# Reading a nanobody interface on a Ramlibacter surface antigen domain

The starting design is a nanobody that sits against a surface antigen domain-containing protein from Ramlibacter, using all three CDR loops and part of its framework.

Target: MQPLAWTLLAGLGVACPLAWSQGVRSAQDTPLAMFDDEDIRLMQGAIQQALDSGQRVEWRNDKTRSRGTATPSPAATENCRNLAVENRHKSKVGNMKYQFCKVDGTWKAVS

Starting nanobody: DVQLQASGGGSVQAGGSLRLSCVASQNISSMWIIGWYRQVPGSQRERVALITRRGTIYAGSVEGRFTISRDNAKNSIYLQMNNLKPEDSAVYYCRAVNFSSYWGQGTQVTVSS

Co-folded model of the target and the binder:
């Protein structure tokens, strides 16, 4: 898909490298913010699988050079699990910690 | 399921300001990403401003002119757009992401010279 509007915007973007660099620079420290829709779906699926199985799950998207892991561990409350999520986008790495508890058969983030 | 309703779009002259609002039907304090995207016809949606757990992130083209904020008590996300330029004309969409991805309907912003 090559829209005429994008071609004109791409031309302006190329002619204004500072704006292009600022956009890329601002996103480099938070891989999650740089994930496309497929990356987010893969990450969400890995989180679900890790919570369900209690086992570490990895995912990868070579198209965007994105990847991550979801590593569950026991929580103090029996129906909950802690989850360490590592995300990678190109050379940038981000780590997040969540706690999920199972409510009516469904995992819900509580922290 | 989370419903998002975006509003606040309109027409304005270059240099003007608009404030977009997005109201969520449920608590947004636990969302991993919340924020605004925009789309010009024939192009892919582009990131404009996001709030993540590590802070806020802006597209380079809007940095210094746009400010994203949220009010968790009102389940709302805002985008204050100052010093608007014709190239800011687009349909603006709010988004929230956790286990699932949620999109609001668009609100049109038109900036004339």
């Amino acid at each position: 898909m090559q829209p005429l509007a994008w071609t004109l915007l791409a031309g302006l973007g190329v002619a204004c490298p500072l704006a292009w660099s600022q956009g890329v620079r601002s996103a480099q420290d938070t891989p999650l913010a740089m994930f496309d829709d497929e990356d987010i779906r893969l990450m969400q699926g890995a989180i679900q699988q890790a919570l369900d199985s209690g086992q570490r799950v990895e995912w990868r998207n070579d198209k965007t050079r994105s990847r991550g892991t979801a590593t569950p561990s026991p929580a103090a409350t029996e129906n909950c699990r802690n989850l360490a999520v590592e995300n990678r986008h190109k050379s940038k790495v981000g780590n997040m910690k969540y706690q999920f508890c199972k409510v009516d058969g469904t995992w819900k983030a509580v922290s | 399921d989370v419903q998002l309703q975006a509003s606040g779009g309109g027409s304005v002259q270059a240099g003007g300001s608009l404030r977009l609002s997005c109201v969520a039907s449920q608590n947004i304090s636990s969302m991993w990403i919340i924020g605004w995207y925009r789309q010009v016809p024939g192009s892919q949606r582009e990131r404009v401003a996001l709030i993540t757990r590590r802070g806020t992130i802006y597209a380079g083209s809007v940095e210094g002119r746009f400010t994203i904020s949220r009010d968790n008590a009102k389940n709302s996300i805002y985008l204050q757009m100052n010093n608007l330029k014709p190239e800011d004309s687009a349909v603006y969409y709010c988004r929230a992401v956790n286990f699932s991805s949620y999109w609001g309907q668009g609100t049109q912003v038109t900036v004339s010279s």

Numbering is sequential along each chain, and residues belong to the nanobody unless marked as the target's. In CDR1, Trp32 rests on target Met43, Ile47 and Tyr98. CDR2 and framework Arg47 cover the stretch around target Ala33. In CDR3, Arg95 forms a salt bridge with target Asp37, Phe99 meets target Phe100, and the backbone hydrogen-bonds to target Gln44.

All structures and effects here come from comparing computed models, with nothing measured.

## CDR1 and CDR2 along the target's 24–34 stretch

The I33L/L50M variant's predicted engagement with the target intensifies, making it the working design. Leu33 only grazes target Leu32, where isoleucine packed, and Met50 gives up leucine's contact with target Ala33. However, the pose shifts and Tyr37 gains a hydrogen bond to target Asp37, so the benefit may come from repositioning.

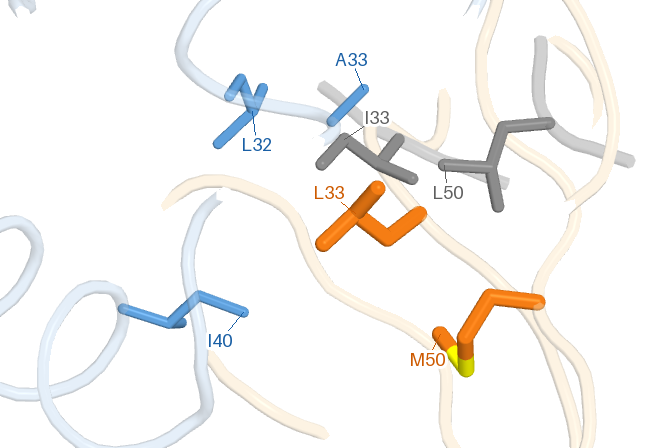
I33L/L50M, with old side chains gray, new ones orange, and target Leu32, Ala33 and Ile40 blue. Only one of the repeated predictions is pictured each time, with dashes for its possible hydrogen bonds; the text goes by what most predictions agree on, which may be fewer bonds.

Given R54Y/S101G, predicted binding drops sharply. Arg54 had rested on target Thr30, and Ser101 had hydrogen-bonded to target Gln44. Glycine has no hydroxyl to offer, but this design cannot be placed reliably, so its new contacts are unknown.

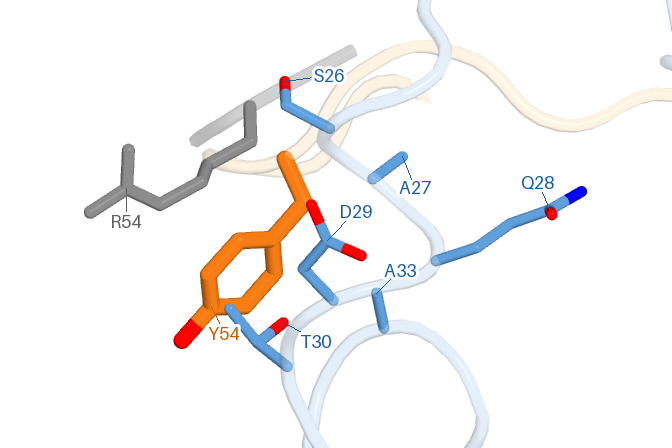
R54Y laid onto the working design's pose, beside target Ser26 through Thr30 and Ala33.

For modelled binding, R54T/S101G is also very harmful. Thr54 only skims target Ser26, Ala27 and Thr30, while Gly101 loses the bond to target Gln44. The shared S101G is a natural suspect, though neither design isolates it.

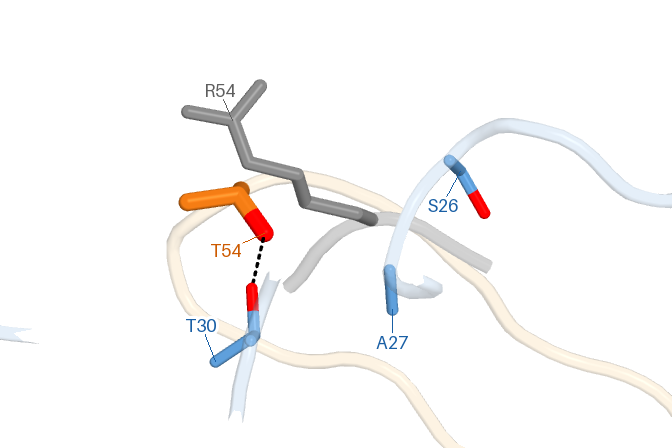
R54T beside target Ser26, Ala27 and Thr30.

The T56Y variant's engagement is expected to remain steady, and the substitution is not kept. Thr56 hardly reaches target Ala27, and the larger tyrosine finds no lasting partner.

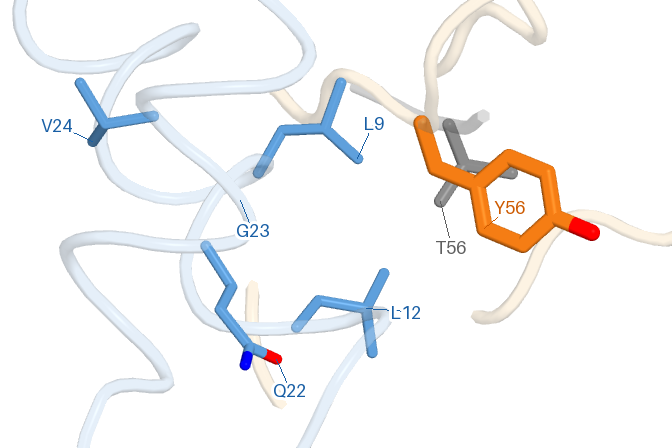
T56Y with target Gln22, Gly23 and Val24.

With L33V/I34T, computed binding falls steeply. Val33 packs against target Leu32, and position 34 has no stable target contact before or after. The pose moves, adding contacts for Trp32 and Arg47 but breaking the hydrogen bonds from Tyr37 to target Asp37 and from Ser101 to target Gln44. A polar residue at 34 may disturb the loop's support.

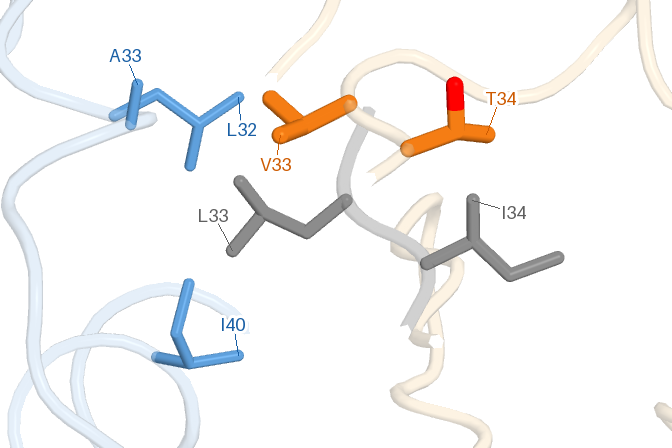
L33V/I34T near target Leu32, Ala33 and Ile40.

T52S/G55N is inconsequential for predicted binding and is set aside. Serine, a methyl shorter, loses threonine's packing on target Ala33. Asn55 hydrogen-bonds to target Thr30, where glycine merely brushed target Ala27, so the two effects may cancel.

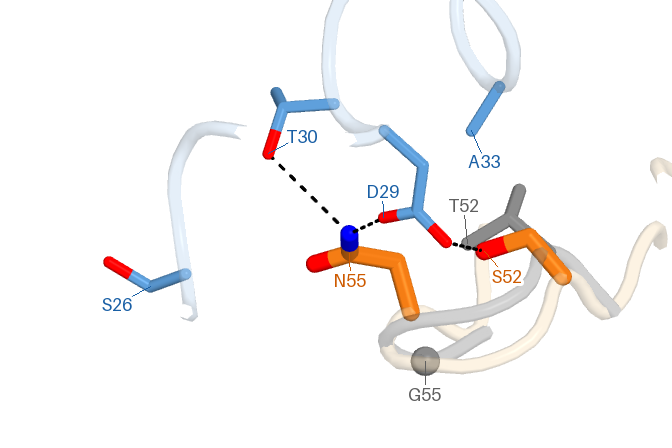
T52S/G55N near target Thr30 and Ala33, with the old binder laid onto the new pose.

The L33V/I57S variant's modelled engagement holds steady, leaving the working design unchanged. Val33 again packs against target Leu32. Ser57 keeps target Ala33 but loses target Ala27, and Arg47 drops its bond to the backbone of target Phe35. Tolerance of L33V here points toward I34T as the earlier problem, unless I57S is compensating.

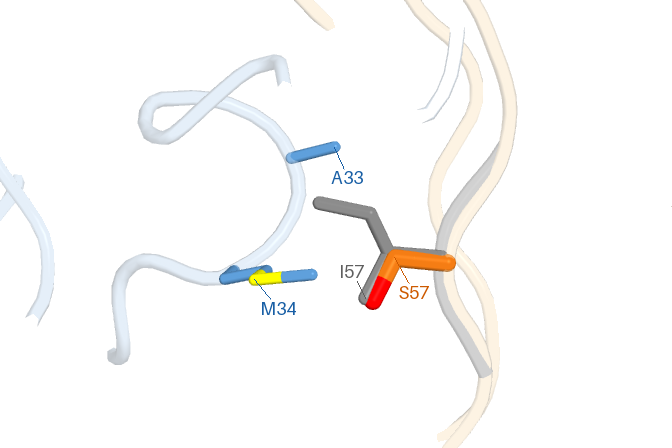
I57S beside target Ala33 and Met34, with the old binder laid onto the new pose.

## CDR3 against the helix and strands

Given F99R/S100P, predicted binding drops a long way. Phe99 had lain against target Tyr98, Phe100 and Ala109. Arg99 instead meets target Gln48 and bonds through its backbone to target Gln44. Pro100, which lacks a backbone NH, loses serine's bond to that glutamine, and the pose shifts. Both leaving the hydrophobic patch and constraining the backbone could be costly.

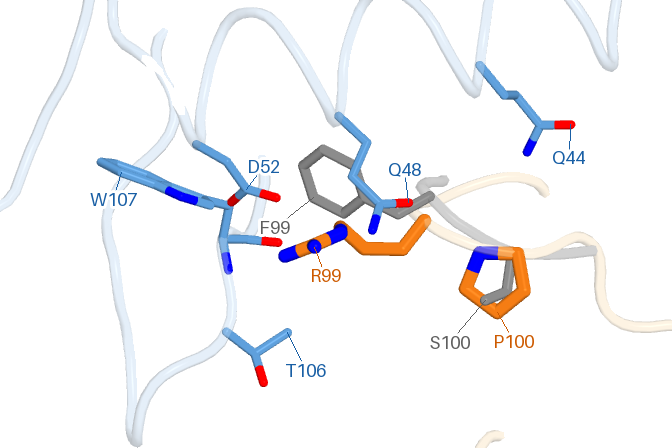
F99R/S100P near target Gln44, Gln48 and Trp107, with the old binder laid onto the new pose.

For computed binding, T56L/R95P is severely harmful. Leu56 makes no lasting contact, though threonine had little to lose. Pro95 removes the salt bridge to target Asp37, and Tyr37's bond to that aspartate goes too. Losing both partners of the carboxylate is a plausible cause, and proline may also distort CDR3.

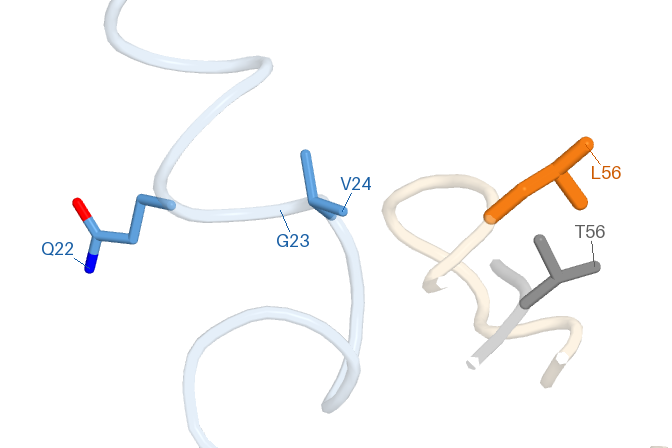
T56L with target Gln22, Gly23 and Val24.

The F99L variant's predicted engagement intensifies greatly, and it becomes the working design. Leucine keeps target Phe100 and exchanges target Tyr98 and Ala109 for target Ile47, Gln48, Leu51 and Trp107. Its branched side chain apparently fits between helix and strands better than a flat ring. As the pose adjusts, Trp32 reaches target Phe100 and Thr52 reaches target Leu32. Tyr37 loses its bond to target Asp37 here too, so that bond looks dispensable.

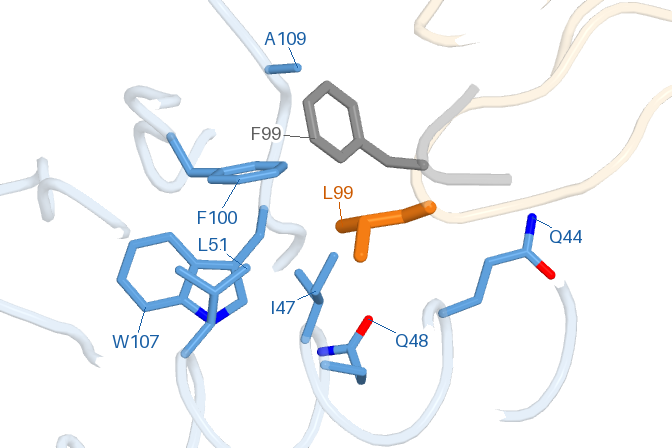
F99L among target Ile47, Gln48, Leu51, Phe100 and Trp107.

## Around target Thr30, Gln44 and Tyr98

With T52R, modelled binding drops. Arginine leaves threonine's spot on target Leu32 to lie against target Asp29 and hydrogen-bond to target Thr30. The pose shifts, and Arg53 loses its packing on target Tyr98 and its bond to target Ser111. The long side chain seems to gain its contacts at a neighbour's expense.

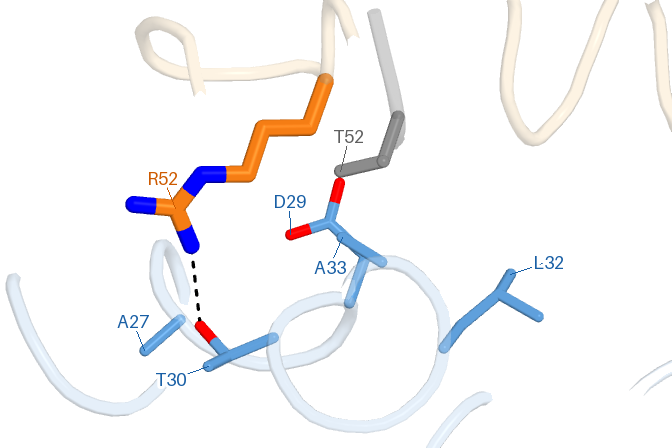
T52R beside target Asp29, Thr30 and Leu32.

For predicted binding, W32I/R54Q is beneficial, and both substitutions carry forward. Ile32 retains target Met43 and Tyr98 while giving up target Ile47 and Phe100. Gln54 keeps target Met96 and trades a bond to the backbone of target Asn95 for packing on target Thr30. Ser30 now reaches target Ala109 and Val110, and Val97 meets target Gln44. Smaller side chains may allow closer seating, though neither can be credited alone.

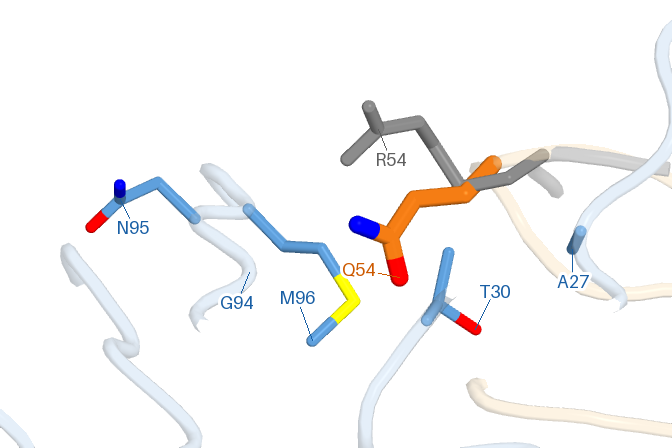
R54Q with target Thr30, Asn95 and Met96.

The S101L variant's engagement is expected to fade. Leucine touches target Gln44 but cannot replace serine's hydrogen bond. Ser30's packing on target Val110 and Asn98's bond to target Ala109 also disappear. Together with the glycine designs, this suggests that position 101 suits a small polar side chain.

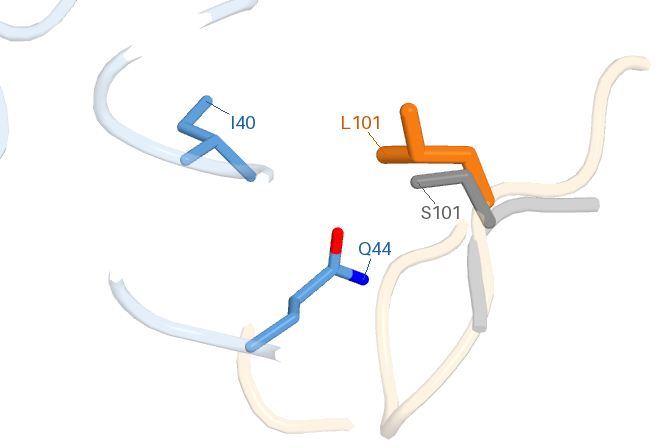
S101L beside target Ile40 and Gln44.

## The target's 24–30 loop and terminal strand

Given M50L/I57S, computed binding rises, and the pair joins the working design. Restoring Leu50 recovers the contact with target Ala33 that methionine lacked. Ser57 exchanges isoleucine's packing on target Ala27, Gln28 and Ala33 for a hydrogen bond to that glutamine. I57S was earlier part of a neutral pair, so the gain could reflect Leu50, the changed pose or both.

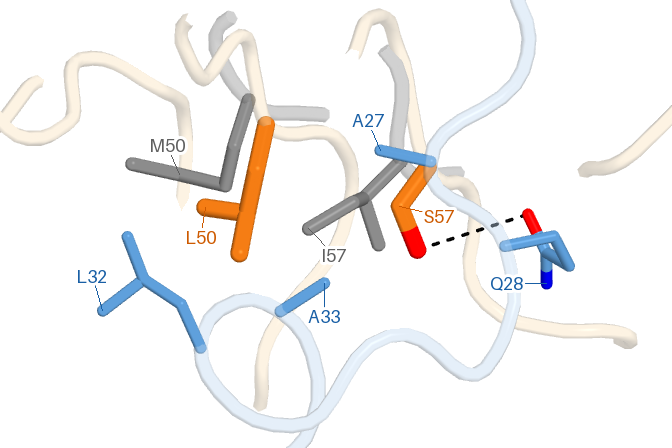
M50L/I57S with target Ala27, Gln28, Leu32 and Ala33.

T52S/S100G is harmful to modelled binding. Ser52 barely reaches target Leu32, where threonine packed. Gly100 preserves the backbone bond to target Gln44, but Asn98 lets go of target Ala109. T52S was tolerated alongside G55N in an earlier pose, so either its missing methyl matters more here or glycine may be loosening CDR3.

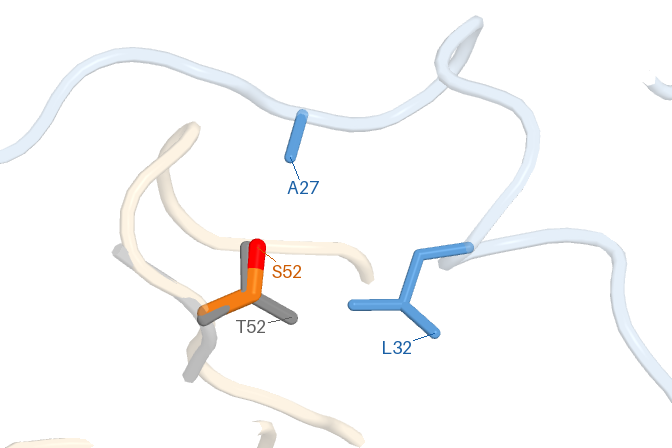
T52S near target Ala27 and Leu32.

The Q54L/T56A variant's predicted engagement remains steady, and it is not adopted. Leu54 keeps target Thr30 and Met96 and adds target Ala27. By now Thr56 rests on target Val24 and pairs backbone to backbone with target Arg25, Ala27 and Gln28, whereas alanine only grazes that loop. The contacts do not explain why this loss costs so little.

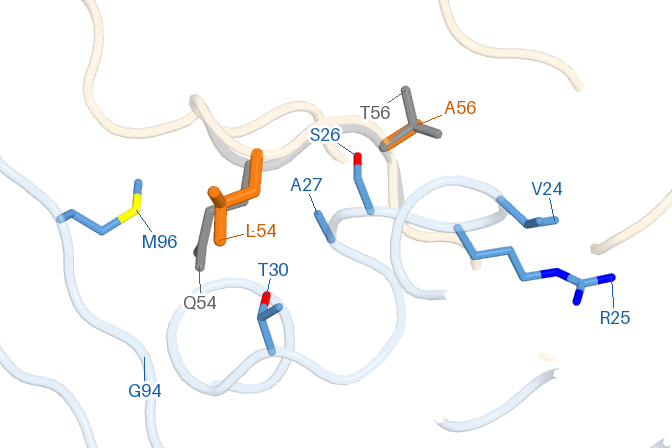
Q54L/T56A with target Val24 through Ala27, Thr30 and Met96.

With R53K/N98L, computed binding stays level, and the working design stands. Lys53 keeps target Tyr98 but moves its hydrogen bond from the backbone of target Ser111 to that of target Lys97. Leu98 loses asparagine's bond to target Ala109 while gaining packing on target Phe100. Ser30 adds contacts and Leu99 loses target Trp107, so the exchanges may balance.

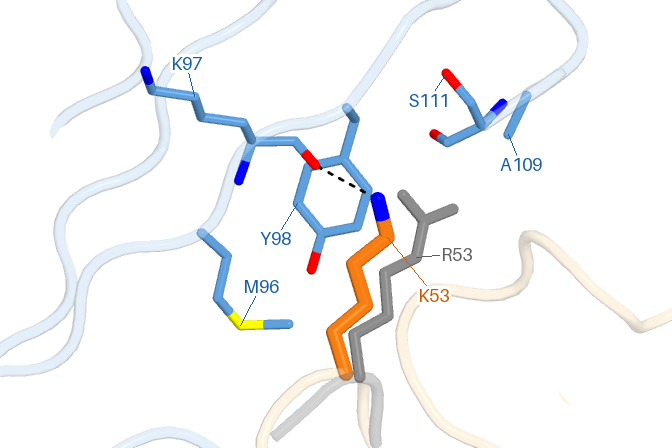
R53K beside target Lys97, Tyr98 and Ser111.

## What this surface asks of a binder

The best design overall carries W32I/I33L/R54Q/I57S/F99L, with position 50 back at leucine. It is predicted to bind far better than the start, and its interface is modelled with confidence.

Final nanobody: DVQLQASGGGSVQAGGSLRLSCVASQNISSMILIGWYRQVPGSQRERVALITRQGTSYAGSVEGRFTISRDNAKNSIYLQMNNLKPEDSAVYYCRAVNLSSYWGQGTQVTVSS

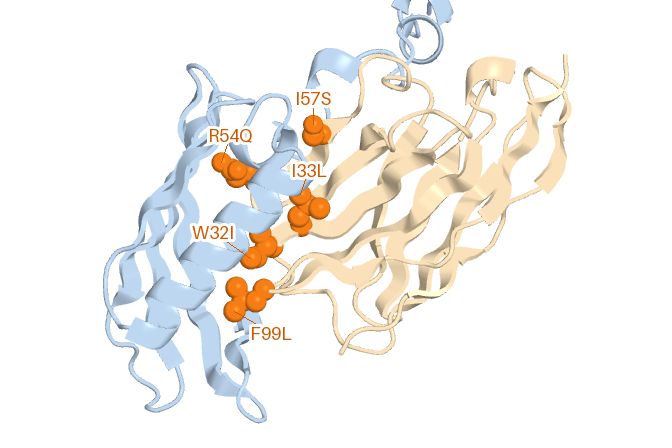
The final complex, with the target pale blue, the nanobody pale orange and the side chains that differ from the start as orange spheres.

The predictions most clearly favor leucine at 99, against target Ile47, Phe100 and Trp107, the only gain traced to a single substitution. Around it, they favor Arg95 opposite target Asp37, with Ser101 and the backbones of Asn98 and Ser100 hydrogen-bonding to target Gln44.

Elsewhere they favor moderate sizes, mostly on evidence from paired substitutions. Aliphatic residues at 32, 33 and 50, plus threonine at 52, cover target Leu32, Ala33 and Tyr98, while serine at 57 suits target Gln28. Positions 53 to 56 appear to allow some variety.

The models argue against arginine at 52 and leucine at 101. Less directly, they disfavor proline at 95 or 100, glycine at 100 or 101, arginine at 99 and threonine at 34.